The target was a DUF4177 domain-containing protein from Bacillota, possibly just one domain of it. Its site spanned helix, strand and loop, mixing charged and aromatic side chains, and the binder was an antibody Fv.

Target sequence: MIWQYKVFSVEHFLNSDKDLTMEEKLNKYGADGWELVGVLEKPSTGLGNPPEALDRESIVFKKAIKS

Starting design: VH: EVQLLESGGGLVQPGGSLRLSCAASGFTLNEYAMSWVRQAPGKGLEWVSAIIHRRGRTYYADSVKGRFTISRDNSKNTLYLQMNSLRDEDTAVYYCAKDKTEFVPRAFVDWGQGTLVTVSS VL: DIQMTQSPSSLSASVGDRVTITCQASQDIVTDLNWYQQRPGKAPKLLIFEASMRHTGVPSRFSGSGSGTDFTFTISSLQPEDIATYYCQQDFKTPLTFGQGTKLEIK

All structures and effects described here were predicted computationally and judged at the interface, not measured. Numbering runs sequentially along each chain instead of following an antibody scheme.

At the start, the heavy chain engaged a helical stretch of the target from Glu24 to Asp32. The light chain shared target Lys28, covered Tyr29 and the strand residues Lys6 and Phe8, and reached past His12 to the loop at Ser16 and Asp17. Each mutant was built on, and compared with, the best design so far, called the working design.

## Mutant 1

Heavy-chain R57I with light-chain D32N/T94S was expected to reduce affinity greatly. Heavy-chain Arg57 had formed a salt bridge with target Glu24, and light-chain Asp32 another with target Lys6. Removing both charges may have been costly, but the mutant could not be placed reliably on the target.

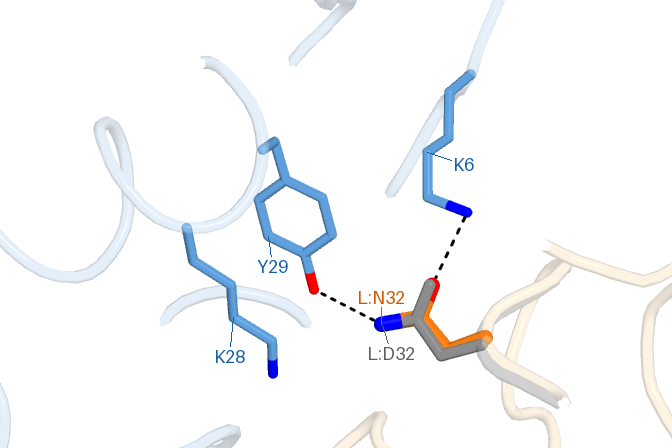
Light-chain D32N near target Lys6, Lys28 and Tyr29, with the old side chain gray, the new one orange and target residues blue. Each close-up shows one of several predicted models, with close polar atoms joined by dashes; only those that persist from model to model count as bonds in the text.

## Mutant 2

With heavy-chain F103I and light-chain F92Y, predicted affinity was lower. Heavy-chain Ile103 still touched target Asn27 but exchanged Ala31 for Lys28. Light-chain Tyr92 gained hydrogen bonds to target His12 and lost its packing against Phe8, perhaps a poor trade.

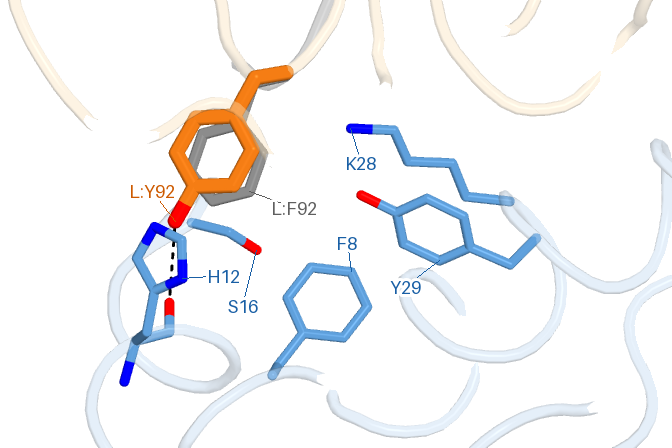
Light-chain F92Y beside target Phe8, His12 and Ser16.

## Mutant 3

Heavy-chain P105L with light-chain K93N/T94R was expected to enhance affinity, and became the working design. Light-chain Asn93 hydrogen-bonded to the backbone of target Asp17, where lysine had only rested against the loop. Light-chain Arg94 kept its backbone bond to target Asp17 and added salt bridges to Asp17 and Asp19, a plausible benefit of bringing a long cation to an acidic loop. Heavy-chain residue 105 made no lasting contact in either form, and light-chain Asp32 lost its bridge to target Lys6.

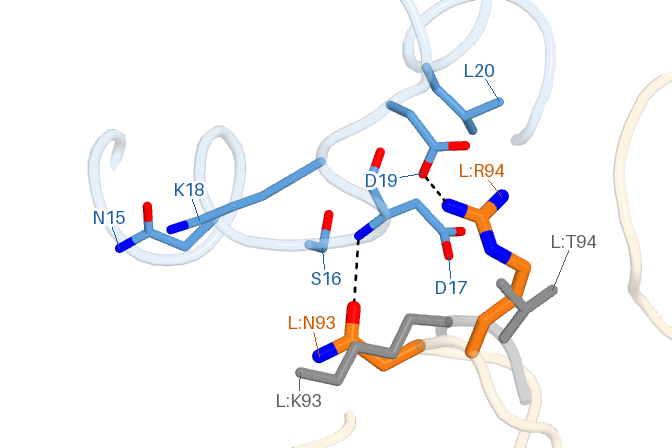
Light-chain K93N/T94R along target Ser16, Asp17 and Asp19.

## Mutant 4

Heavy-chain T101V with light-chain F92D left predicted affinity about the same, so neither edit was kept. Light-chain Asp92 gave up packing on target Phe8 for hydrogen bonds to His12 and Ser16, while heavy-chain Val101 only grazed target Ala31. Light-chain Asp32 switched its salt bridge from target Lys28 to Lys6. Gains and losses may have cancelled.

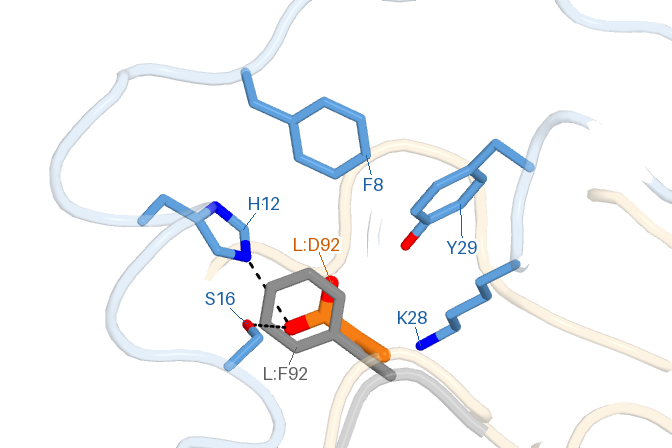
Light-chain F92D among target Phe8, His12 and Ser16.

## Mutant 5

Heavy-chain F103Y and light-chain N93F together lowered predicted affinity. Heavy-chain Phe103 had lain against target Asn27 and Lys28, whereas tyrosine found no stable contact. Light-chain Phe93 touched target His12 but lost the hydrogen bond to Asp17, and neighbouring light-chain Phe92 and Arg94 lost their existing backbone bonds. Although the former gained one to target Asp17, the loop may have been less well seated.

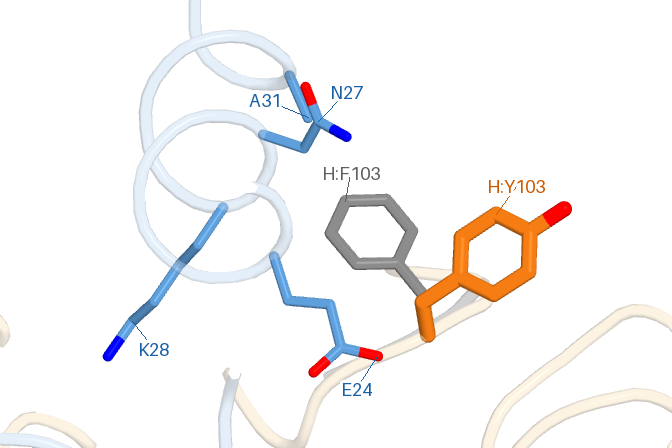
Heavy-chain F103Y near target Asn27, Lys28 and Ala31.

## Mutant 6

Light-chain D28G/F92L/N93T was expected to reduce affinity. Light-chain Gly28 retained the backbone bond to target His12 but had no side chain to lay against it, and light-chain Leu92 no longer reached target Phe8. Light-chain Thr93 added a hydrogen bond to target Asp17, apparently too little to offset the lost packing.

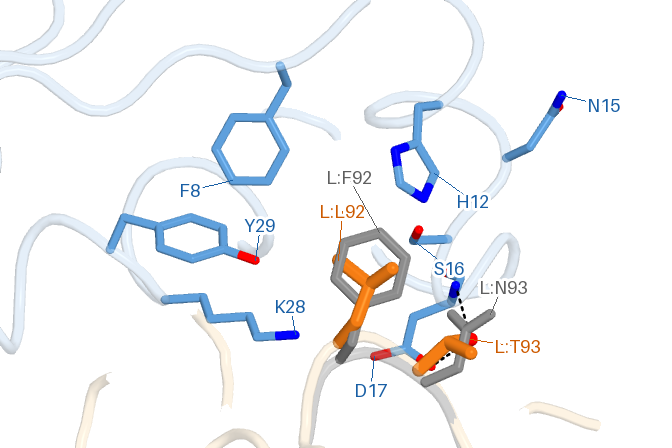
Light-chain F92L/N93T with target Phe8, His12, Ser16 and Asp17.

## Mutant 7

For heavy-chain K100R with light-chain F92D, predicted affinity was higher, and both edits were carried forward. Heavy-chain Arg100 preserved the salt bridge to target Asp32, and light-chain Asp92 again hydrogen-bonded to target His12 and Ser16. Heavy-chain Arg57 also gained a bridge to target Asp19. Since F92D had brought no net gain alongside T101V, arginine's broader hydrogen-bonding head may have mattered, though neither edit was tested alone.

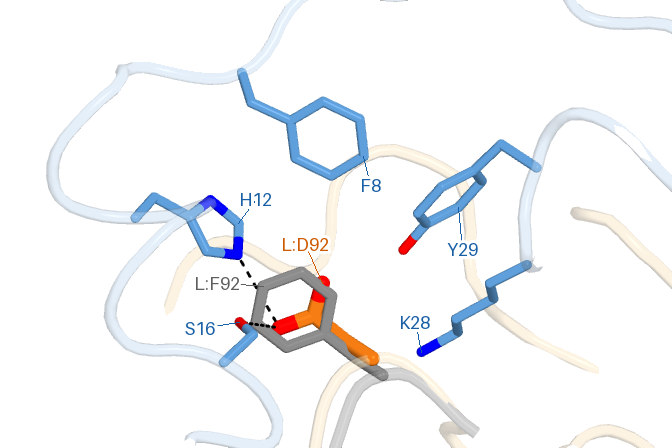
Light-chain F92D facing target His12, Ser16 and Lys28.

## Mutant 8

Heavy-chain Y59F/R100N with light-chain D32V gave much lower predicted affinity. Each edit removed a polar interaction. Heavy-chain Phe59 lost the hydrogen bond to target Asp19, and the short, neutral heavy-chain Asn100 scarcely reached target Asp32. Light-chain Val32 touched target Phe8 instead of bonding to Tyr29. New contacts between heavy-chain His53 and target Glu24 evidently did not compensate.

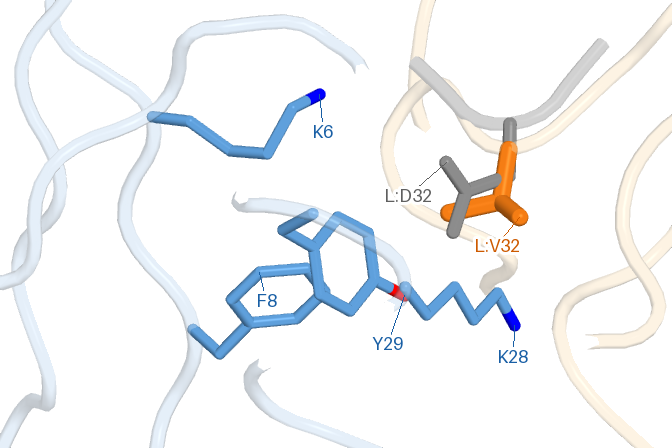
Light-chain D32V beside target Lys6, Phe8 and Tyr29.

## Mutant 9

Light-chain D32G/D91G/N93Q was expected to reduce affinity sharply. The original residues had hydrogen-bonded to target Tyr29, Lys28 and Asp17, respectively. Two new glycines could have loosened the binding loops, but no trustworthy model of the complex emerged to check this.

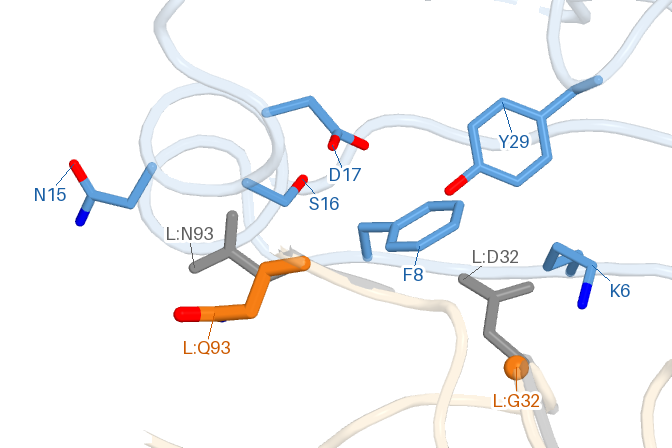
Light-chain D32G/N93Q with target Lys6, Ser16, Asp17 and Tyr29.

## Mutant 10

With heavy-chain R100L/F103Y and light-chain D32R, predicted affinity was far lower. Both heavy-chain positions lost steady contact, including the salt bridge to target Asp32. Light-chain Arg32 formed its own bridge to that residue, but lost the hydrogen bond to target Tyr29 and put a positive charge beside Lys28, probably unfavorably. Heavy-chain Arg106 also let go of that lysine.

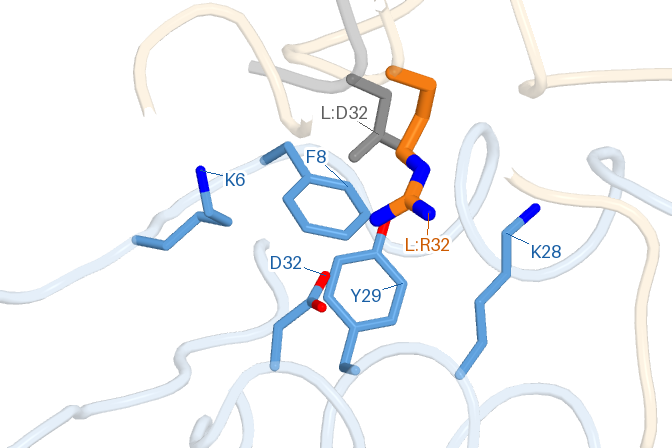
Light-chain D32R among target Lys28, Tyr29 and Asp32.

## Mutant 11

Heavy-chain T101V/V104T/V109G raised predicted affinity and became the working design. Heavy-chain Val104 had simply leaned on target Lys28. Threonine, similar in shape but carrying a hydroxyl, kept that contact, hydrogen-bonded to the lysine's backbone and touched target Ala31. Heavy-chain Val101 newly packed against target Asp32, while heavy-chain residue 109 still made no steady contact. A closer fit to the helix may explain the gain, even though heavy-chain Phe103 lost packing there.

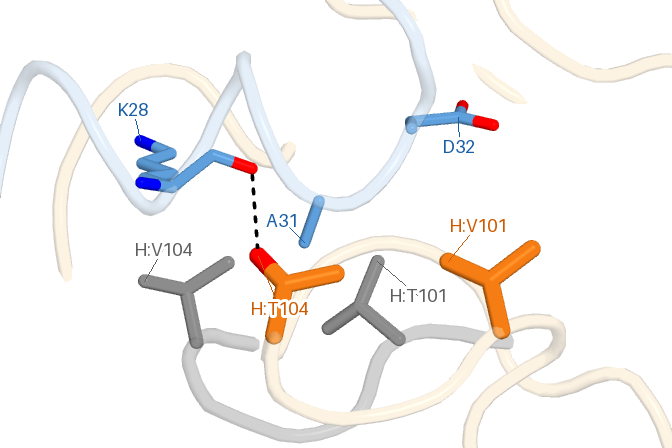
Heavy-chain T101V/V104T near target Lys28, Ala31 and Asp32, with the old binder laid onto the new pose.

## Mutant 12

Light-chain D28S/D32F/D92G was expected to reduce affinity greatly. Light-chain Asp32 had by now regained its bridge to target Lys6, and the other two aspartates had both contacted target His12. Stripping three carboxylates probably spoiled this polar match, although the mutant's placement was too uncertain to interpret.

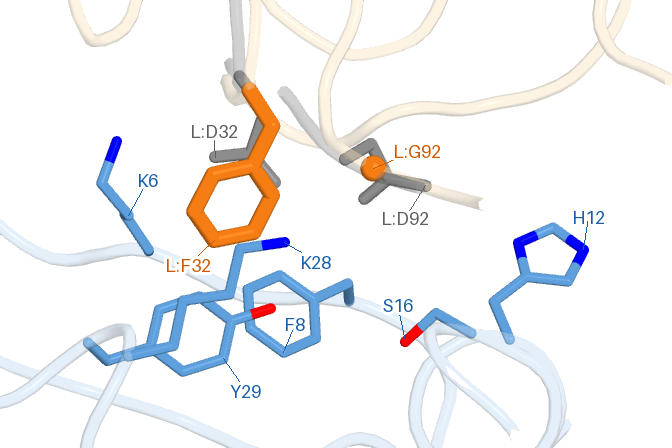
Light-chain D32F/D92G with target Lys6, His12, Ser16 and Tyr29.

## Mutant 13

After heavy-chain N30S/R57K, predicted affinity was essentially unchanged, and the working design stayed. Heavy-chain residue 30 had no persistent contact either way. Heavy-chain Lys57 maintained the salt bridge to target Glu24, suggesting that either cation could serve there.

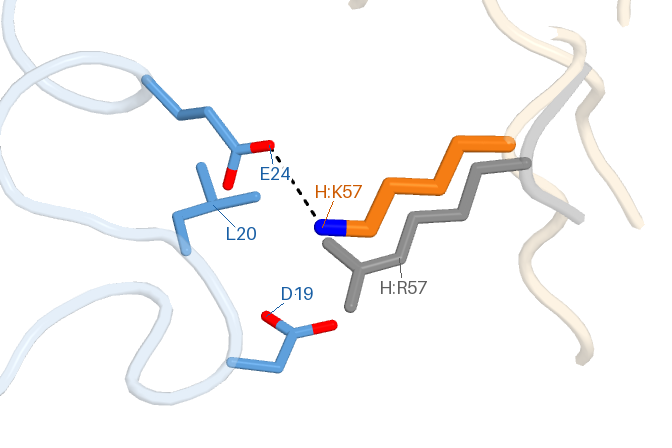
Heavy-chain R57K near target Asp19, Leu20 and Glu24.

## Mutant 14

Light-chain V30F/A51S/R94F made predicted affinity much lower. Light-chain Phe30 spread from target Phe8 onto Lys6 and His12, while light-chain Ser51 made no steady contact. Light-chain Phe94 touched target Asp19 but lost arginine's hold on Asp17 and Leu20. The binder shifted and gave up packing at heavy-chain Val101 and Thr104, so the new rings may have displaced it.

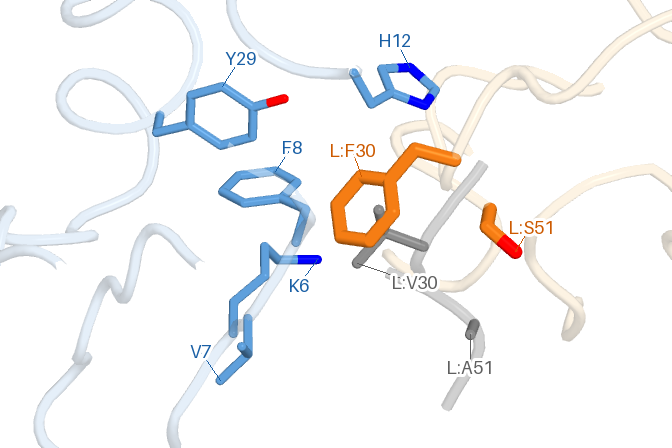
Light-chain V30F/A51S with target Lys6, Phe8 and His12.

## Mutant 15

Heavy-chain R106E with light-chain D28E/R94V was expected to reduce affinity severely. Heavy-chain Arg106 had lain against target Lys28 and Tyr29 and paired with Asp32, which a glutamate would probably repel. The light-chain edits also altered residues that had contacted target His12 and Asp17. Without a dependable bound structure, the cause remained uncertain.

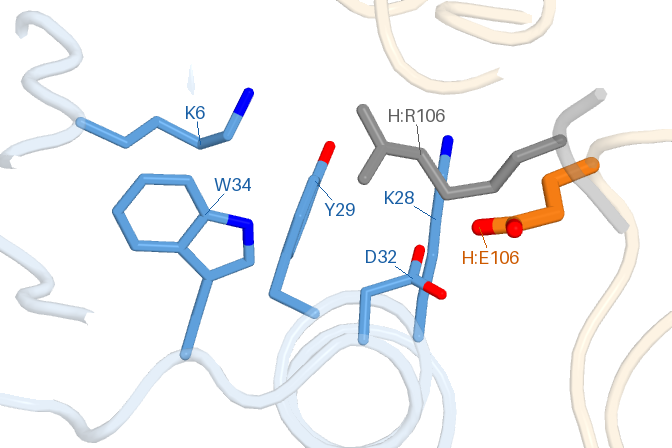
Heavy-chain R106E among target Lys28, Tyr29 and Asp32.

## Mutant 16

For light-chain D28I/D32F, predicted affinity was far lower. Light-chain Ile28 only brushed target His12. Light-chain Phe32 packed against target Lys6, Phe8 and Tyr29 but could supply neither the salt bridge nor the hydrogen bond of aspartate, and heavy-chain Thr104 lost its grip on target Lys28. Hydrophobic contact seemed a poor substitute for those polar bonds.

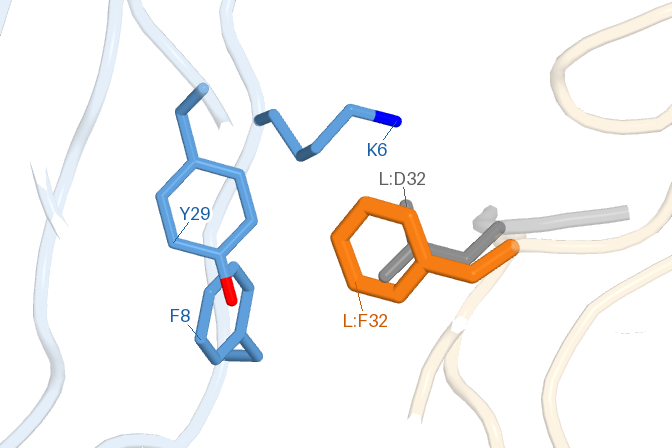
Light-chain D32F beside target Lys6, Phe8 and Tyr29.

## Mutant 17

Heavy-chain R106N with light-chain D28T/N93R brought a large fall in predicted affinity. Heavy-chain Asn106 lacked the charge that had paired with target Asp32, and light-chain Arg93 put a long side chain where a compact amide had bonded to target Asp17. Either could have hurt, but the modelled complex was too doubtful to say.

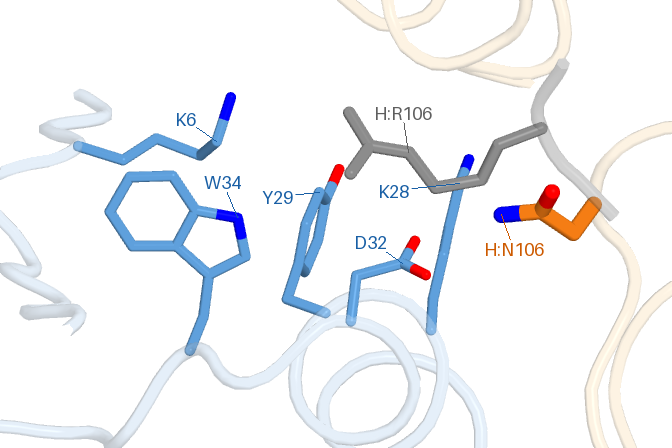
Heavy-chain R106N near target Lys28, Tyr29 and Asp32.

## Mutant 18

Heavy-chain V101R with light-chain N93L was expected to reduce affinity greatly. Heavy-chain Arg101 replaced simple packing with a salt bridge to target Asp32 and a hydrogen bond to the Ala31 backbone. However, light-chain Leu93 lost the bond to target Asp17, and heavy-chain Thr104 lost its bond to target Lys28. Those losses may have outweighed the gains, though the contacts hardly explained so large a drop.

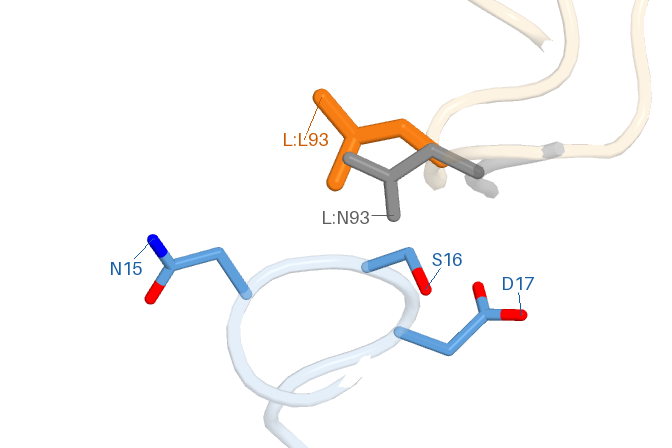
Light-chain N93L along target Asn15, Ser16 and Asp17.

## The final design and what the target favored

The best design was mutant 11, carrying heavy-chain K100R/T101V/V104T/P105L/V109G and light-chain F92D/K93N/T94R. Its predicted affinity was far higher than that of the starting design, and its interface was modelled with confidence.

Final design: VH: EVQLLESGGGLVQPGGSLRLSCAASGFTLNEYAMSWVRQAPGKGLEWVSAIIHRRGRTYYADSVKGRFTISRDNSKNTLYLQMNSLRDEDTAVYYCAKDRVEFTLRAFGDWGQGTLVTVSS VL: DIQMTQSPSSLSASVGDRVTITCQASQDIVTDLNWYQQRPGKAPKLLIFEASMRHTGVPSRFSGSGSGTDFTFTISSLQPEDIATYYCQQDDNRPLTFGQGTKLEIK

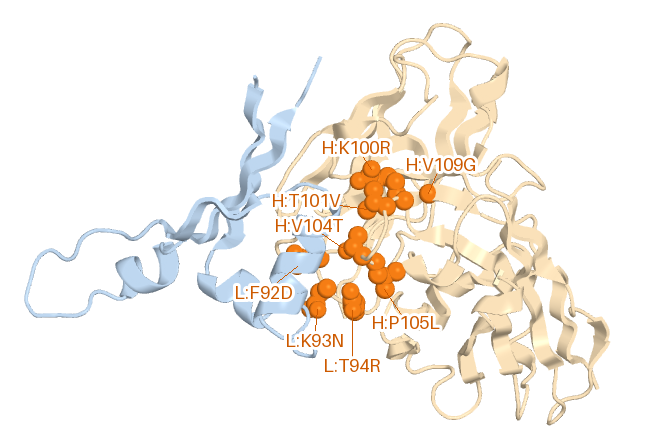
The whole final complex, with the target pale blue, the binder pale orange and side chains that differ from the start as orange spheres.

Because edits always came in groups, preferences at single positions remain inferences. Along the target's helix, the predictions favored positive charge from the heavy chain: arginines at 100 and 106 for target Asp32, and arginine or lysine at 57 for target Glu24. Compact heavy-chain Val101 and Thr104 completed that surface, the latter bonding to the target's backbone.

On the light chain, they favored short polar side chains. Aspartate at 32 suited target Lys6 and Tyr29, aspartates at 28 and 92 met target His12, and asparagine at 93 held the backbone of target Asp17. Light-chain Arg94 lay along the same loop, ultimately through packing and a backbone bond instead of its earlier salt bridges. Light-chain Glu50, never varied, gave target Lys6 a second acidic partner.

The predictions argued most strongly against replacing light-chain Asp32 or heavy-chain Arg106, or removing the charge at heavy-chain 100, since every mutant that did so had much lower predicted affinity. They also disfavored hydrophobic side chains at light-chain 93 and 94, and added bulk that came at the cost of established hydrogen bonds.